Mutating an antibody Fv against a Paracoccaceae DUF995 protein

The target is a DUF995 domain-containing protein from Paracoccaceae, possibly a single domain of it: MRYFCAVLAMMAGPAFSDEWAALDGLEVAAALTDRTVDYEGAWQRFNASGTTLYNAGVDSWGTWAVRGSKYCSQWPPNSAWACFDVDLKVDGSAVRFRGQGADVTVGVYRSTQ

The starting Fv, numbered sequentially along each chain: VH: EVKLEESGGGLVQPGGSMKLSCVASGFYAGFYNINWVRQSPEKGLEWVAEIKDLPFGRVTYYAESVKGRFTISSDKSKRSVYLQMNNLRAEDTGIYFCSLIVNHPEYWGQGTLVTVSS VL: QAVVTQESALTTSPGETVTLTCRSSTGAITEDNYINWVQEKPDHLFTGLIGGTNNRNPGVPARFSGSLIGDKAALTITGAQTDDEAIYFCALYISVHEVFGGGTKLTVL

The predicted pose of the binder on its target:
């Protein structure tokens, strides 16, 4: 159990990891459609139908769309849409959703999706 | 059966602080929203604050009359929502209710009385 | 500055049908609006009755129904009972939060 810090910290070296490309609307659609990403303690699937499944222990169904250059989603019981800028990691392994302020959420692609 | 229970109300002097709690149980949903609503004889029912579930975390909204003075927070593992009220004023006096929205049903607690008086 | 308006008081008798209405200063209430009806009984006891215009909450008697009538939202009690004597609030989601009406005091005698 005491291995967490040494392994995780050692080497996300700067040479491999920290470049992100901001996506336009077509690129956001391509990056998310029919893909599944893993978050810390959760995962999300973005269906071509415009439905999306978020699971953090319990399934939550929502609706997503690309509006302008942003990913937007709506999650019952909330009828309001929330929109985020999206970046793709240069190595293609992950997307990043940028919210207000310094808030970001990174989703790592699942290999089989 | 859904149950909501508020607590933490009482008598406080103007300029003082108070923290209210709301515990919600008896339902199974991944996303749910909690409102704080207060009732007073002069204003009737007044929405105060809301915390909403979203995939990337919970977001908060406040009535203009309480922005900068009130803070809503949550502990999802305890199914609890809190309202920290600072710099209280006489017009904040009222019965404070939490309400829960799960899809269409809206459930209410019994309320907790907050009296701001010298 | 949205204002939601309700009748201040209505009187009915047991067995009669009564309709309470709710109007918005922002315009006609339509299917695109989210309307809730809430009952307040003595000792500040609030019970949600109707959500989303016409969806009855679990455990709410079938005599309560919600609808849209013209430009307004409506709560209808079909066959009122003495226990229905209460204050009834409508709440309309405007933007991201609820705006409450002033409440209708229903007397059943």
């Amino acid at each position: 159990m005491r291995y967490f810090c040494a392994v995780l910290a050692m080497m996300a070296g700067p040479a491999f990891s920290d470049e992100w490309a901001a996506l336009d609307g077509l690129e956001v659609a391509a990056a998310l459609t029919d893909r599944t990403v893993d978050y810390e303690g959760a995962w999300q699937r973005f269906n071509a139908s415009g439905t999306t499944l978020y699971n953090a222990g319990v399934d939550s169904w929502g609706t997503w769309a690309v509006r302008g250059s942003k990913y937007c989603s709506q999650w019952p019981p909330n009828s309001a849409w929330a929109c985020f800028d999206v970046d793709l990691k240069v190595d293609g392994s992950a997307v990043r959703f940028r919210g207000q302020g310094a808030d970001v959420t990174v989703g790592v692609y699942r290999s089989t999706q | 059966e859904v149950k909501l229970e508020e607590s933490g109300g009482g008598l406080v002097q103007p300029g003082g602080s108070m923290k209210l709690s709301c515990v919600a149980s008896g339902f199974y949903a991944g996303f749910y929203n909690i409102n704080w609503v207060r009732q007073s004889p002069e204003k009737g029912l007044e929405w105060v604050a809301e915390i909403k579930d979203l995939p990337f975390g919970r977001v908060t909204y406040y009535a203009e009359s309480v922005k900068g003075r009130f803070t809503i927070s949550s502990d999802k593992s305890k199914r609890s929502v809190y309202l920290q009220m600072n710099n209280l004023r006489a017009e904040d006096t009222g019965i404070y209710f939490c309400s829960l929205i799960v899809n269409h049903p809206e459930y209410w607690g019994q309320g907790t009385l907050v009296t701001v008086s010298s | 500055q949205a204002v939601v308006t309700q009748e201040s008081a209505l009187t009915t008798s047991p067995g009669e049908t009564v309709t309470l209405t709710c109007r918005s200063s922002t315009g006609a209430i339509t299917e695109d609006n989210y309307i809730n009806w809430v009952q307040e009984k003595p000792d500040h006891l609030f019970t949600g009755l109707i959500g989303g215009t016409n969806n009855r909450n679990p455990g709410v008697p079938a005599r309560f129904s919600g609808s849209l009538i013209g430009d307004k939202a409506a709560l209808t009690i079909t066959g009122a009972q003495t226990d229905d004597e209460a204050i009834y609030f409508c709440a309309l989601y405007i933007s991201v939060h609820e705006v409450f009406g002033g409440g209708t005091k229903l007397t059943v005698l």

Nothing here was measured experimentally; all structures and binding effects are computed predictions.

The first step, VH Phe31→Val/Leu54→Ile, is predicted to bind far better and becomes the reference, the design that subsequent mutations are made on and compared with. VH Val31 keeps the phenylalanine's contacts with target Ser60 and Trp75 but lets go of target Tyr54. VH Leu54 only grazed target Asn78, whereas the isoleucine rests against target Trp75. The pose shifts: VH Glu50 gains a hydrogen bond to target Asn78 and VH Lys52 one to the backbone of target Trp75, while VH Pro55 loses its bond to target Tyr54. The branched side chains may seat the loops better around the tryptophan, though neither can be credited alone.

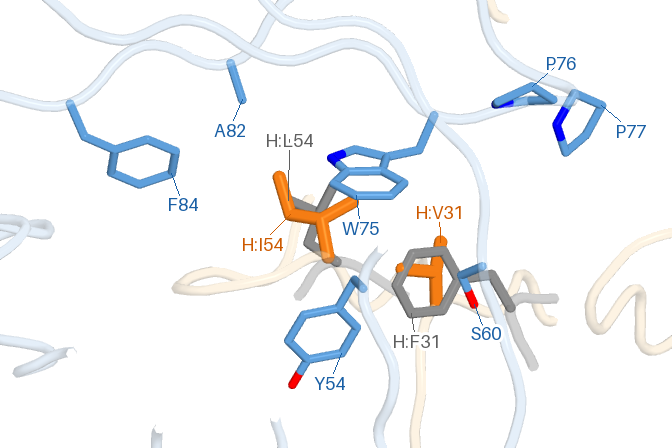
VH Phe31→Val/Leu54→Ile near target Tyr54, Ser60 and Trp75, with old side chains gray, new ones orange and target residues blue. Each close-up shows one of several predicted models, with close polar atoms joined by dashes; the text counts only contacts that most of the models share.

VH Ile54→Leu with VL Tyr34→Trp/Tyr93→Glu is predicted to be very harmful and is dropped. The complex cannot be modelled reliably, so only the old contacts are informative: VH Ile54 touches target Trp75, and the VL tyrosines cover target Pro76 and Pro77. Aromatic rings suit proline, so a carboxylate beside target Pro77 is one plausible cause.

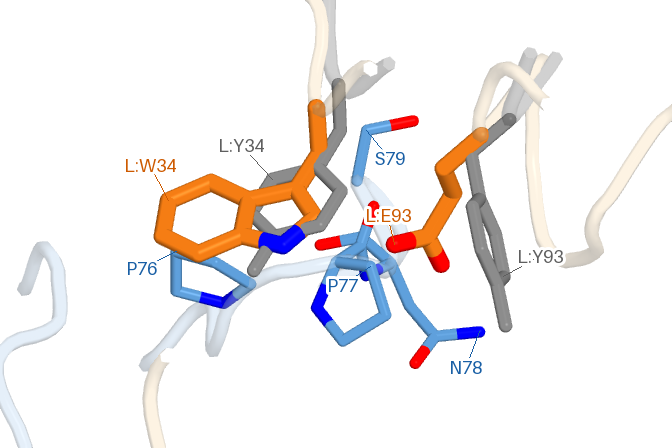
VL Tyr93→Glu/Tyr34→Trp laid onto the earlier pose, beside target Pro76, Pro77, Asn78 and Ser79.

With VH Glu50→Asp/Ile101→Val, predicted affinity decreases and the reference stays. Both side chains lose a carbon. VH Val101 still meets target Pro77, but VH Asp50 no longer bonds to target Asn78, presumably for lack of reach. VH Asn33 and Lys52 also lose contacts with this proline-rich target loop.

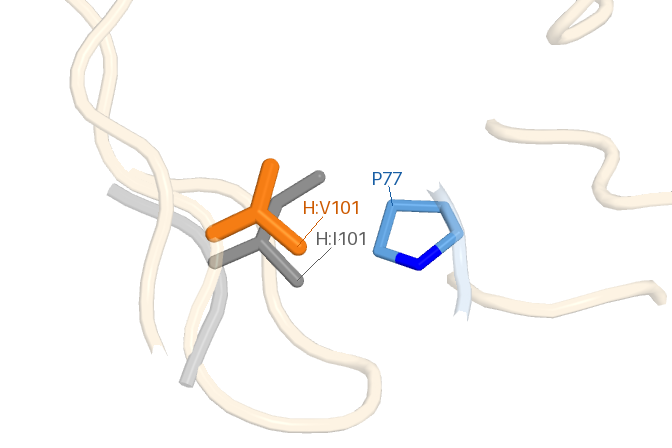
VH Ile101→Val beside target Pro77.

VH Phe56→Arg/Asn103→Tyr with VL Ser95→Thr is predicted to bind much worse and is set aside. No dependable pose emerges. In the reference, VH Phe56 lies among target Tyr39, Tyr71, Phe84, Phe97 and Thr105, a largely aromatic pocket on the strands that is probably a poor home for a charge. The mutations may also disturb hydrogen bonds from VH Asn103 to the target Asp59 backbone and from VL Ser95 to target Ser79.

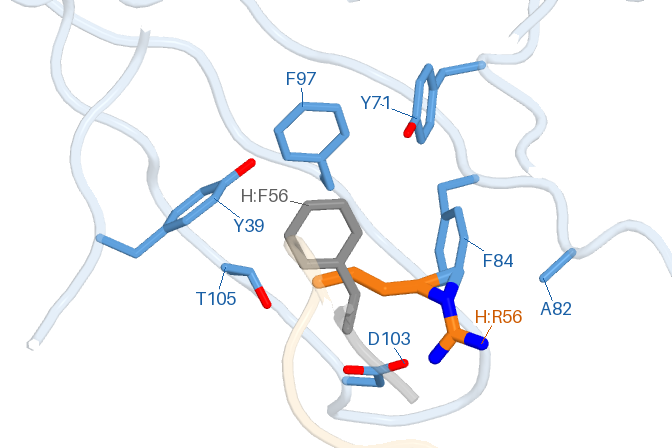
VH Phe56→Arg among target Tyr39, Tyr71, Phe84, Phe97 and Thr105.

Predicted affinity decreases sharply with VH Glu50→Arg/Ile54→Val/Phe56→Leu, which is not kept. Again the placement is too uncertain to read. The step reverses the charge that bonds to target Asn78, shortens the side chain against target Trp75 and takes the ring out of the aromatic pocket; any of these could be responsible.

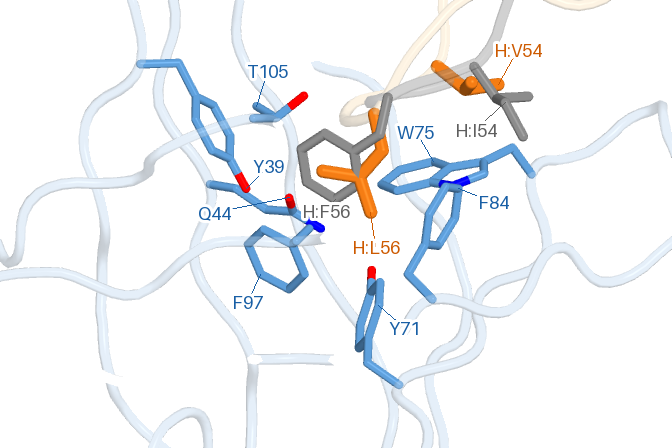
VH Phe56→Leu/Ile54→Val with target Tyr39, Trp75, Phe84 and Phe97.

VH Phe56→Val with VL Val96→Leu is predicted to be harmful, leaving the reference unchanged. VH Val56 still touches target Tyr71, Phe84 and Phe97, and its backbone bonds to target Thr105, but it loses target Tyr39. VH Ile54 and Pro55 pick up contacts nearby, apparently without making up for the missing ring. VL Leu96 keeps target Ala80 but loses Asn78, so the cost may be shared.

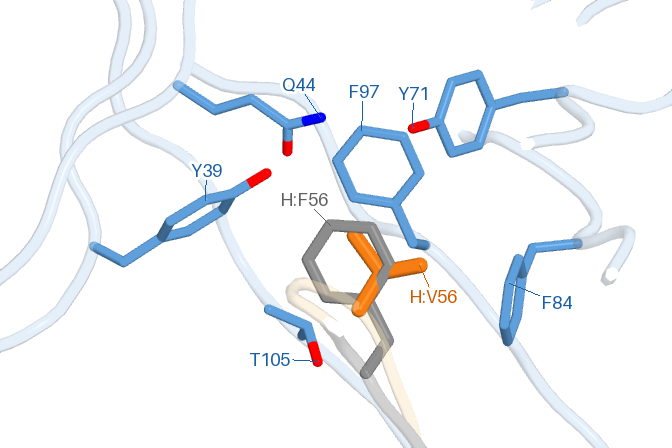
VH Phe56→Val facing target Tyr39, Tyr71, Phe84, Phe97 and Thr105.

VH Ile54→Trp with VL Val96→Ala is predicted to bind worse and is discarded. The Fv takes a different pose, in which VH Trp54 leaves target Trp75 for the aromatic pocket and hydrogen-bonds to target Tyr39. VL Ala96 loses the valine's hold on target Asn78 and Ala80. A residue can thus gain an impressive set of contacts while the design as a whole declines.

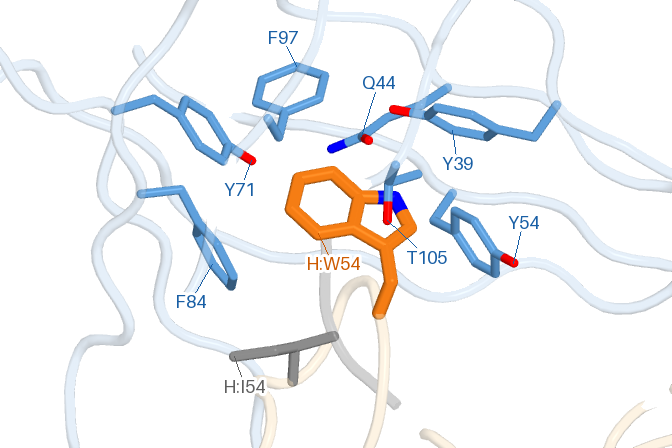
VH Ile54→Trp near target Tyr39, Tyr71, Phe84 and Phe97, with the old binder laid onto the new pose.

The single mutation VH Phe56→Tyr decreases predicted affinity and is not retained. The ring keeps its neighbours, and the hydroxyl adds hydrogen bonds to target Tyr39 and Gln44, so the contacts alone do not explain the loss. Perhaps the bonds fail to repay the cost of stripping water from the hydroxyl and fitting it in.

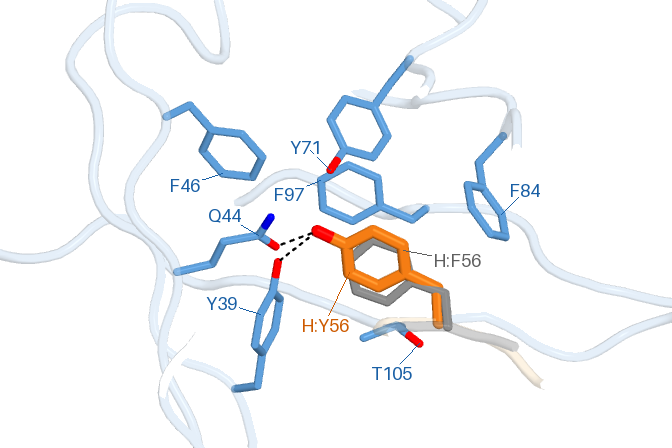
VH Phe56→Tyr with target Tyr39, Gln44, Tyr71, Phe84 and Phe97.

VH Asn33→Val with VL Ser95→Ile is predicted to be harmless but brings no gain, so the reference stands. VH Val33 stays against target Pro77 while giving up the hydrogen bond to target Asn78. VL Ile95 keeps the backbone-to-backbone bond with target Ser79, though not the bond to its side chain. Neither lost bond seems essential.

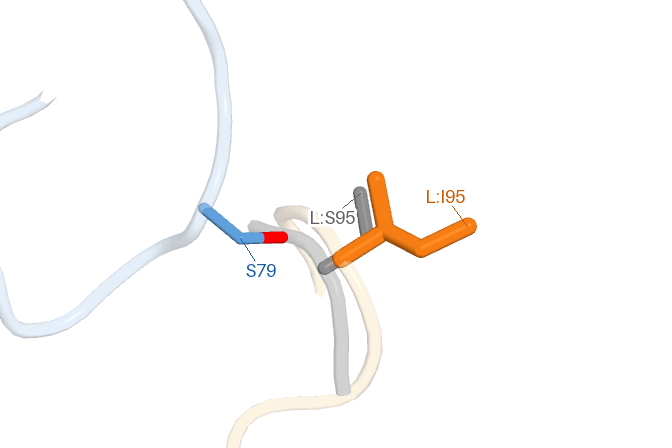
VL Ser95→Ile beside target Ser79.

VH Asn33→His/Pro55→Trp is predicted to bind far worse and goes no further. There is no trustworthy pose to inspect. Both mutations add bulk where small residues fitted, VH Asn33 against target Pro77 and VH Pro55 against target Tyr54 and Trp75. Losing the proline may also loosen the loop that presents VH Phe56.

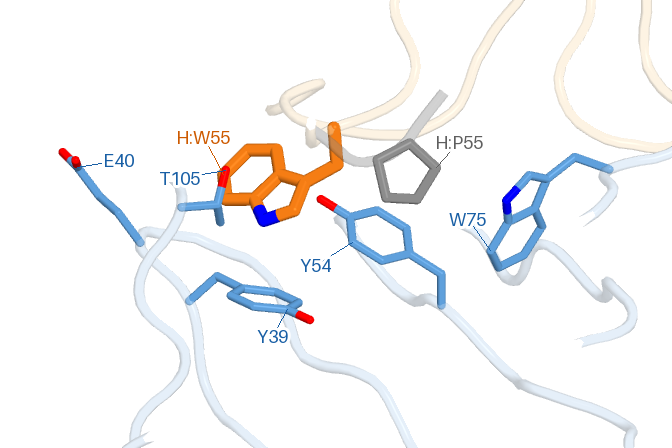
VH Pro55→Trp near target Tyr39, Tyr54 and Trp75.

VL Ser95→Gly is predicted to be helpful and becomes the reference. The hydrogen bonds to target Ser79 come from the binder's backbone and survive intact, so the contacts show no reason for the gain. Glycine may let CDR-L3 adopt the bonding geometry more easily.

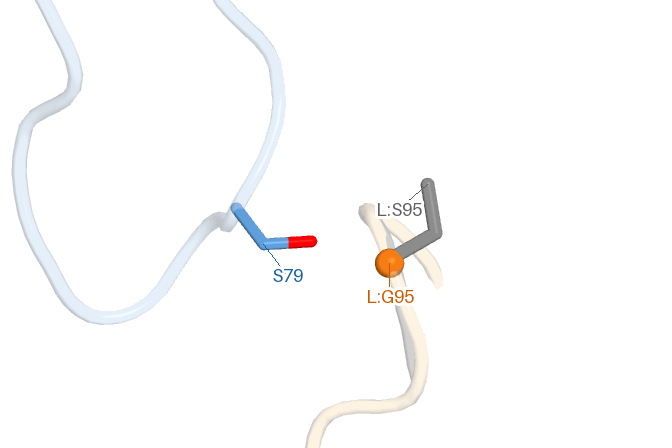
VL Ser95→Gly beside target Ser79.

With VH Lys52→Gln/Asn103→Gln and VL Tyr34→Trp, predicted affinity increases, and all three are carried forward. VH Gln52 keeps the lysine's bond to the target Trp75 backbone and trades the one to Pro76 for one to Asn78. VH Gln103 exchanges the target Asp59 backbone for those of Trp61 and Pro76, and touches Ser60. VL Trp34 covers the same target prolines with a broader ring. Long amides, which both donate and accept hydrogen bonds, plausibly suit this exposed backbone, but the contributions cannot be separated. The tryptophan is evidently tolerated here, which casts more suspicion on its companions in the second step.

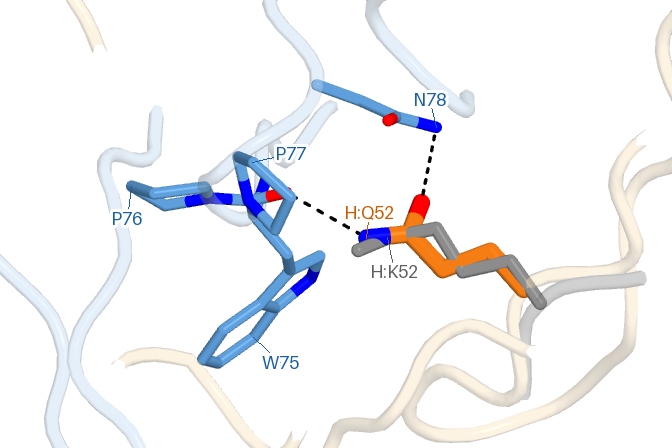
VH Lys52→Gln along target Trp75, Pro76, Pro77 and Asn78.

VH Val31→His/Ile54→Leu is predicted to be very harmful and is left behind. VH His31 reaches target Tyr54, as the original phenylalanine did, but loses a backbone bond to target Ser60. VH Leu54 still touches target Trp75, while VH Asn33 comes away from target Pro77 and Asn78. A ring at VH 31 with leucine at VH 54 resembles the starting design, reinforcing the idea that the branched pair fits better.

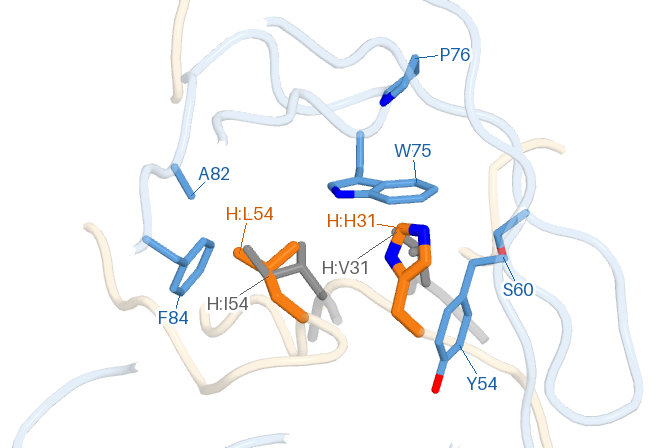
VH Val31→His/Ile54→Leu around target Tyr54, Ser60 and Trp75.

VL Glu31→Thr leaves predicted affinity essentially unchanged and is not adopted. Neither side chain makes a persistent contact with the target, so removing the charge probably matters little.

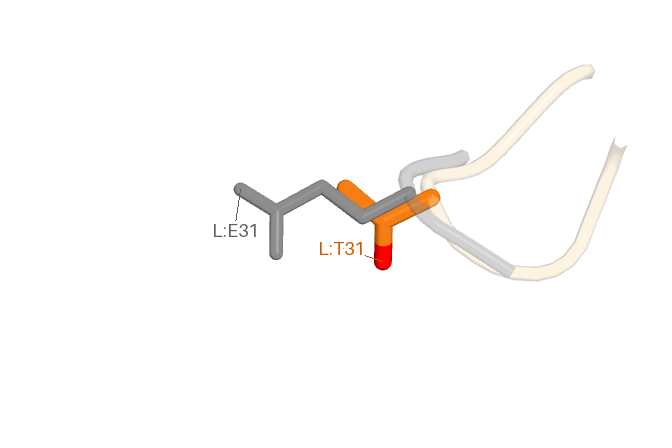
VL Glu31→Thr, with no target residue close enough to draw.

VL Val96→Thr is predicted to be harmless, and the reference keeps its valine. The similarly shaped threonine only brushes target Asn78 and Ala80. Since the leucine and alanine variants both carried other mutations, this suggests at most a preference for valine's size.

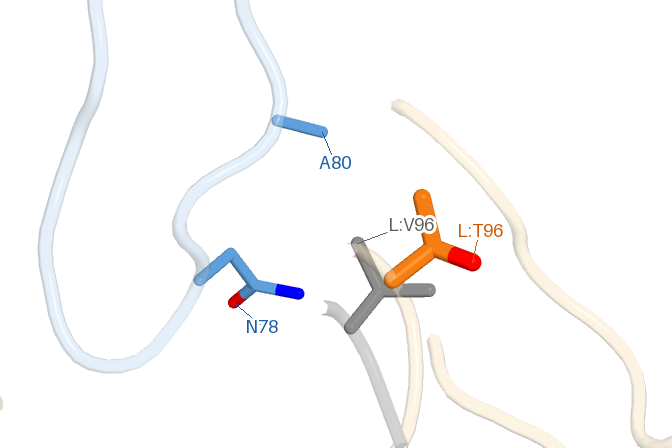
VL Val96→Thr beside target Asn78 and Ala80.

Predicted affinity decreases greatly with VH Glu50→Tyr/Gln103→Lys, and the pair is dropped. VH Tyr50 touches target Asn78 without the glutamate's hydrogen bond. VH Lys103 loses the glutamine's bonds to the target backbone and merely skims target Val58 and Asp59, with no salt bridge. VL Gly95 also loses its backbone pairing with target Ser79, suggesting that the disturbance spreads across the interface.

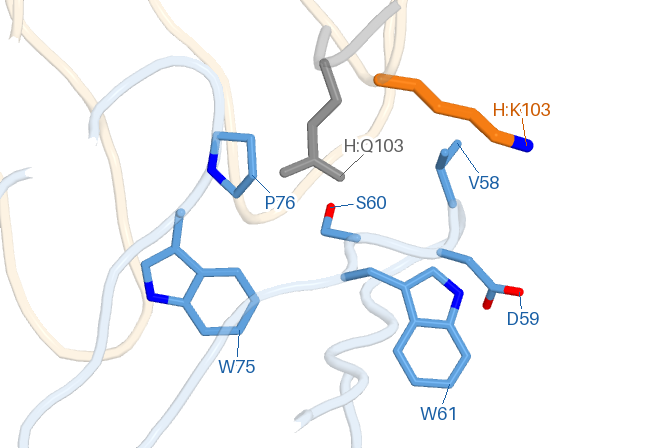
VH Gln103→Lys near target Val58, Asp59, Ser60, Trp61 and Pro76.

VH Asn33→Thr/Asp53→Gln is predicted to bind better and becomes the reference. VH Thr33, like the earlier valine, stays against target Pro77 without bonding to Asn78, and VH 53 has no lasting target contact before or after. Elsewhere, VH Gln52 gains a bond to the target Pro76 backbone and VH Gln103 one to that of Asp59, while VH Val31 loses its bond to target Ser60. The benefit may be indirect, and cannot be assigned to either mutation.

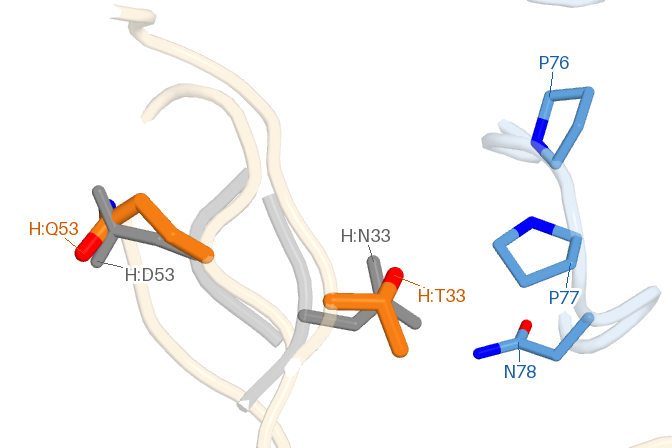
VH Asn33→Thr/Asp53→Gln near target Pro76, Pro77 and Asn78.

This design is the best of the run, with a confidently modelled interface, and is predicted to bind far better than the start. It carries VH Phe31→Val/Asn33→Thr/Lys52→Gln/Asp53→Gln/Leu54→Ile/Asn103→Gln and VL Tyr34→Trp/Ser95→Gly.

Its sequence is: VH: EVKLEESGGGLVQPGGSMKLSCVASGFYAGVYTINWVRQSPEKGLEWVAEIQQIPFGRVTYYAESVKGRFTISSDKSKRSVYLQMNNLRAEDTGIYFCSLIVQHPEYWGQGTLVTVSS VL: QAVVTQESALTTSPGETVTLTCRSSTGAITEDNWINWVQEKPDHLFTGLIGGTNNRNPGVPARFSGSLIGDKAALTITGAQTDDEAIYFCALYIGVHEVFGGGTKLTVL

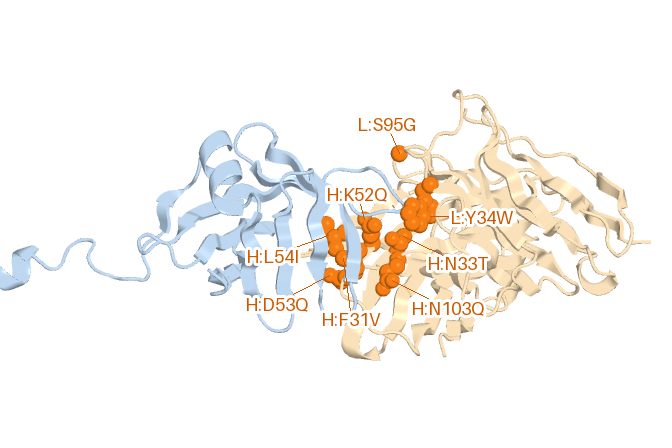
The whole final complex, with the target pale blue, the binder pale orange and side chains that differ from the start as orange spheres.

For this target, the predictions favor phenylalanine at VH 56, in the pocket of target Tyr39, Phe84, Phe97 and Thr105, and compact nonpolar residues around target Trp75: VH Val31, Ile54 and Pro55. On the adjoining target loop, they favor aromatic rings at VL 34 and 93 over the prolines, with VH Ile101 and a small residue at VH 33 against target Pro77. The preferred polar partners are VH Glu50 for target Asn78 and glutamines at VH 52 and 103 for the target backbone. Glycine at VL 95 pairs with target Ser79, and a valine-sized residue at VL 96 lies beside target Ala80.

The predictions argue against even an added hydroxyl at VH 56. Less firmly, because these mutations came in combinations, they also argue against a smaller or charged residue there, bulky rings at VH 31, 33, 54 or 55, a return to leucine at VH 54, replacing VH Glu50, and a charge at VL 93 or VH 103.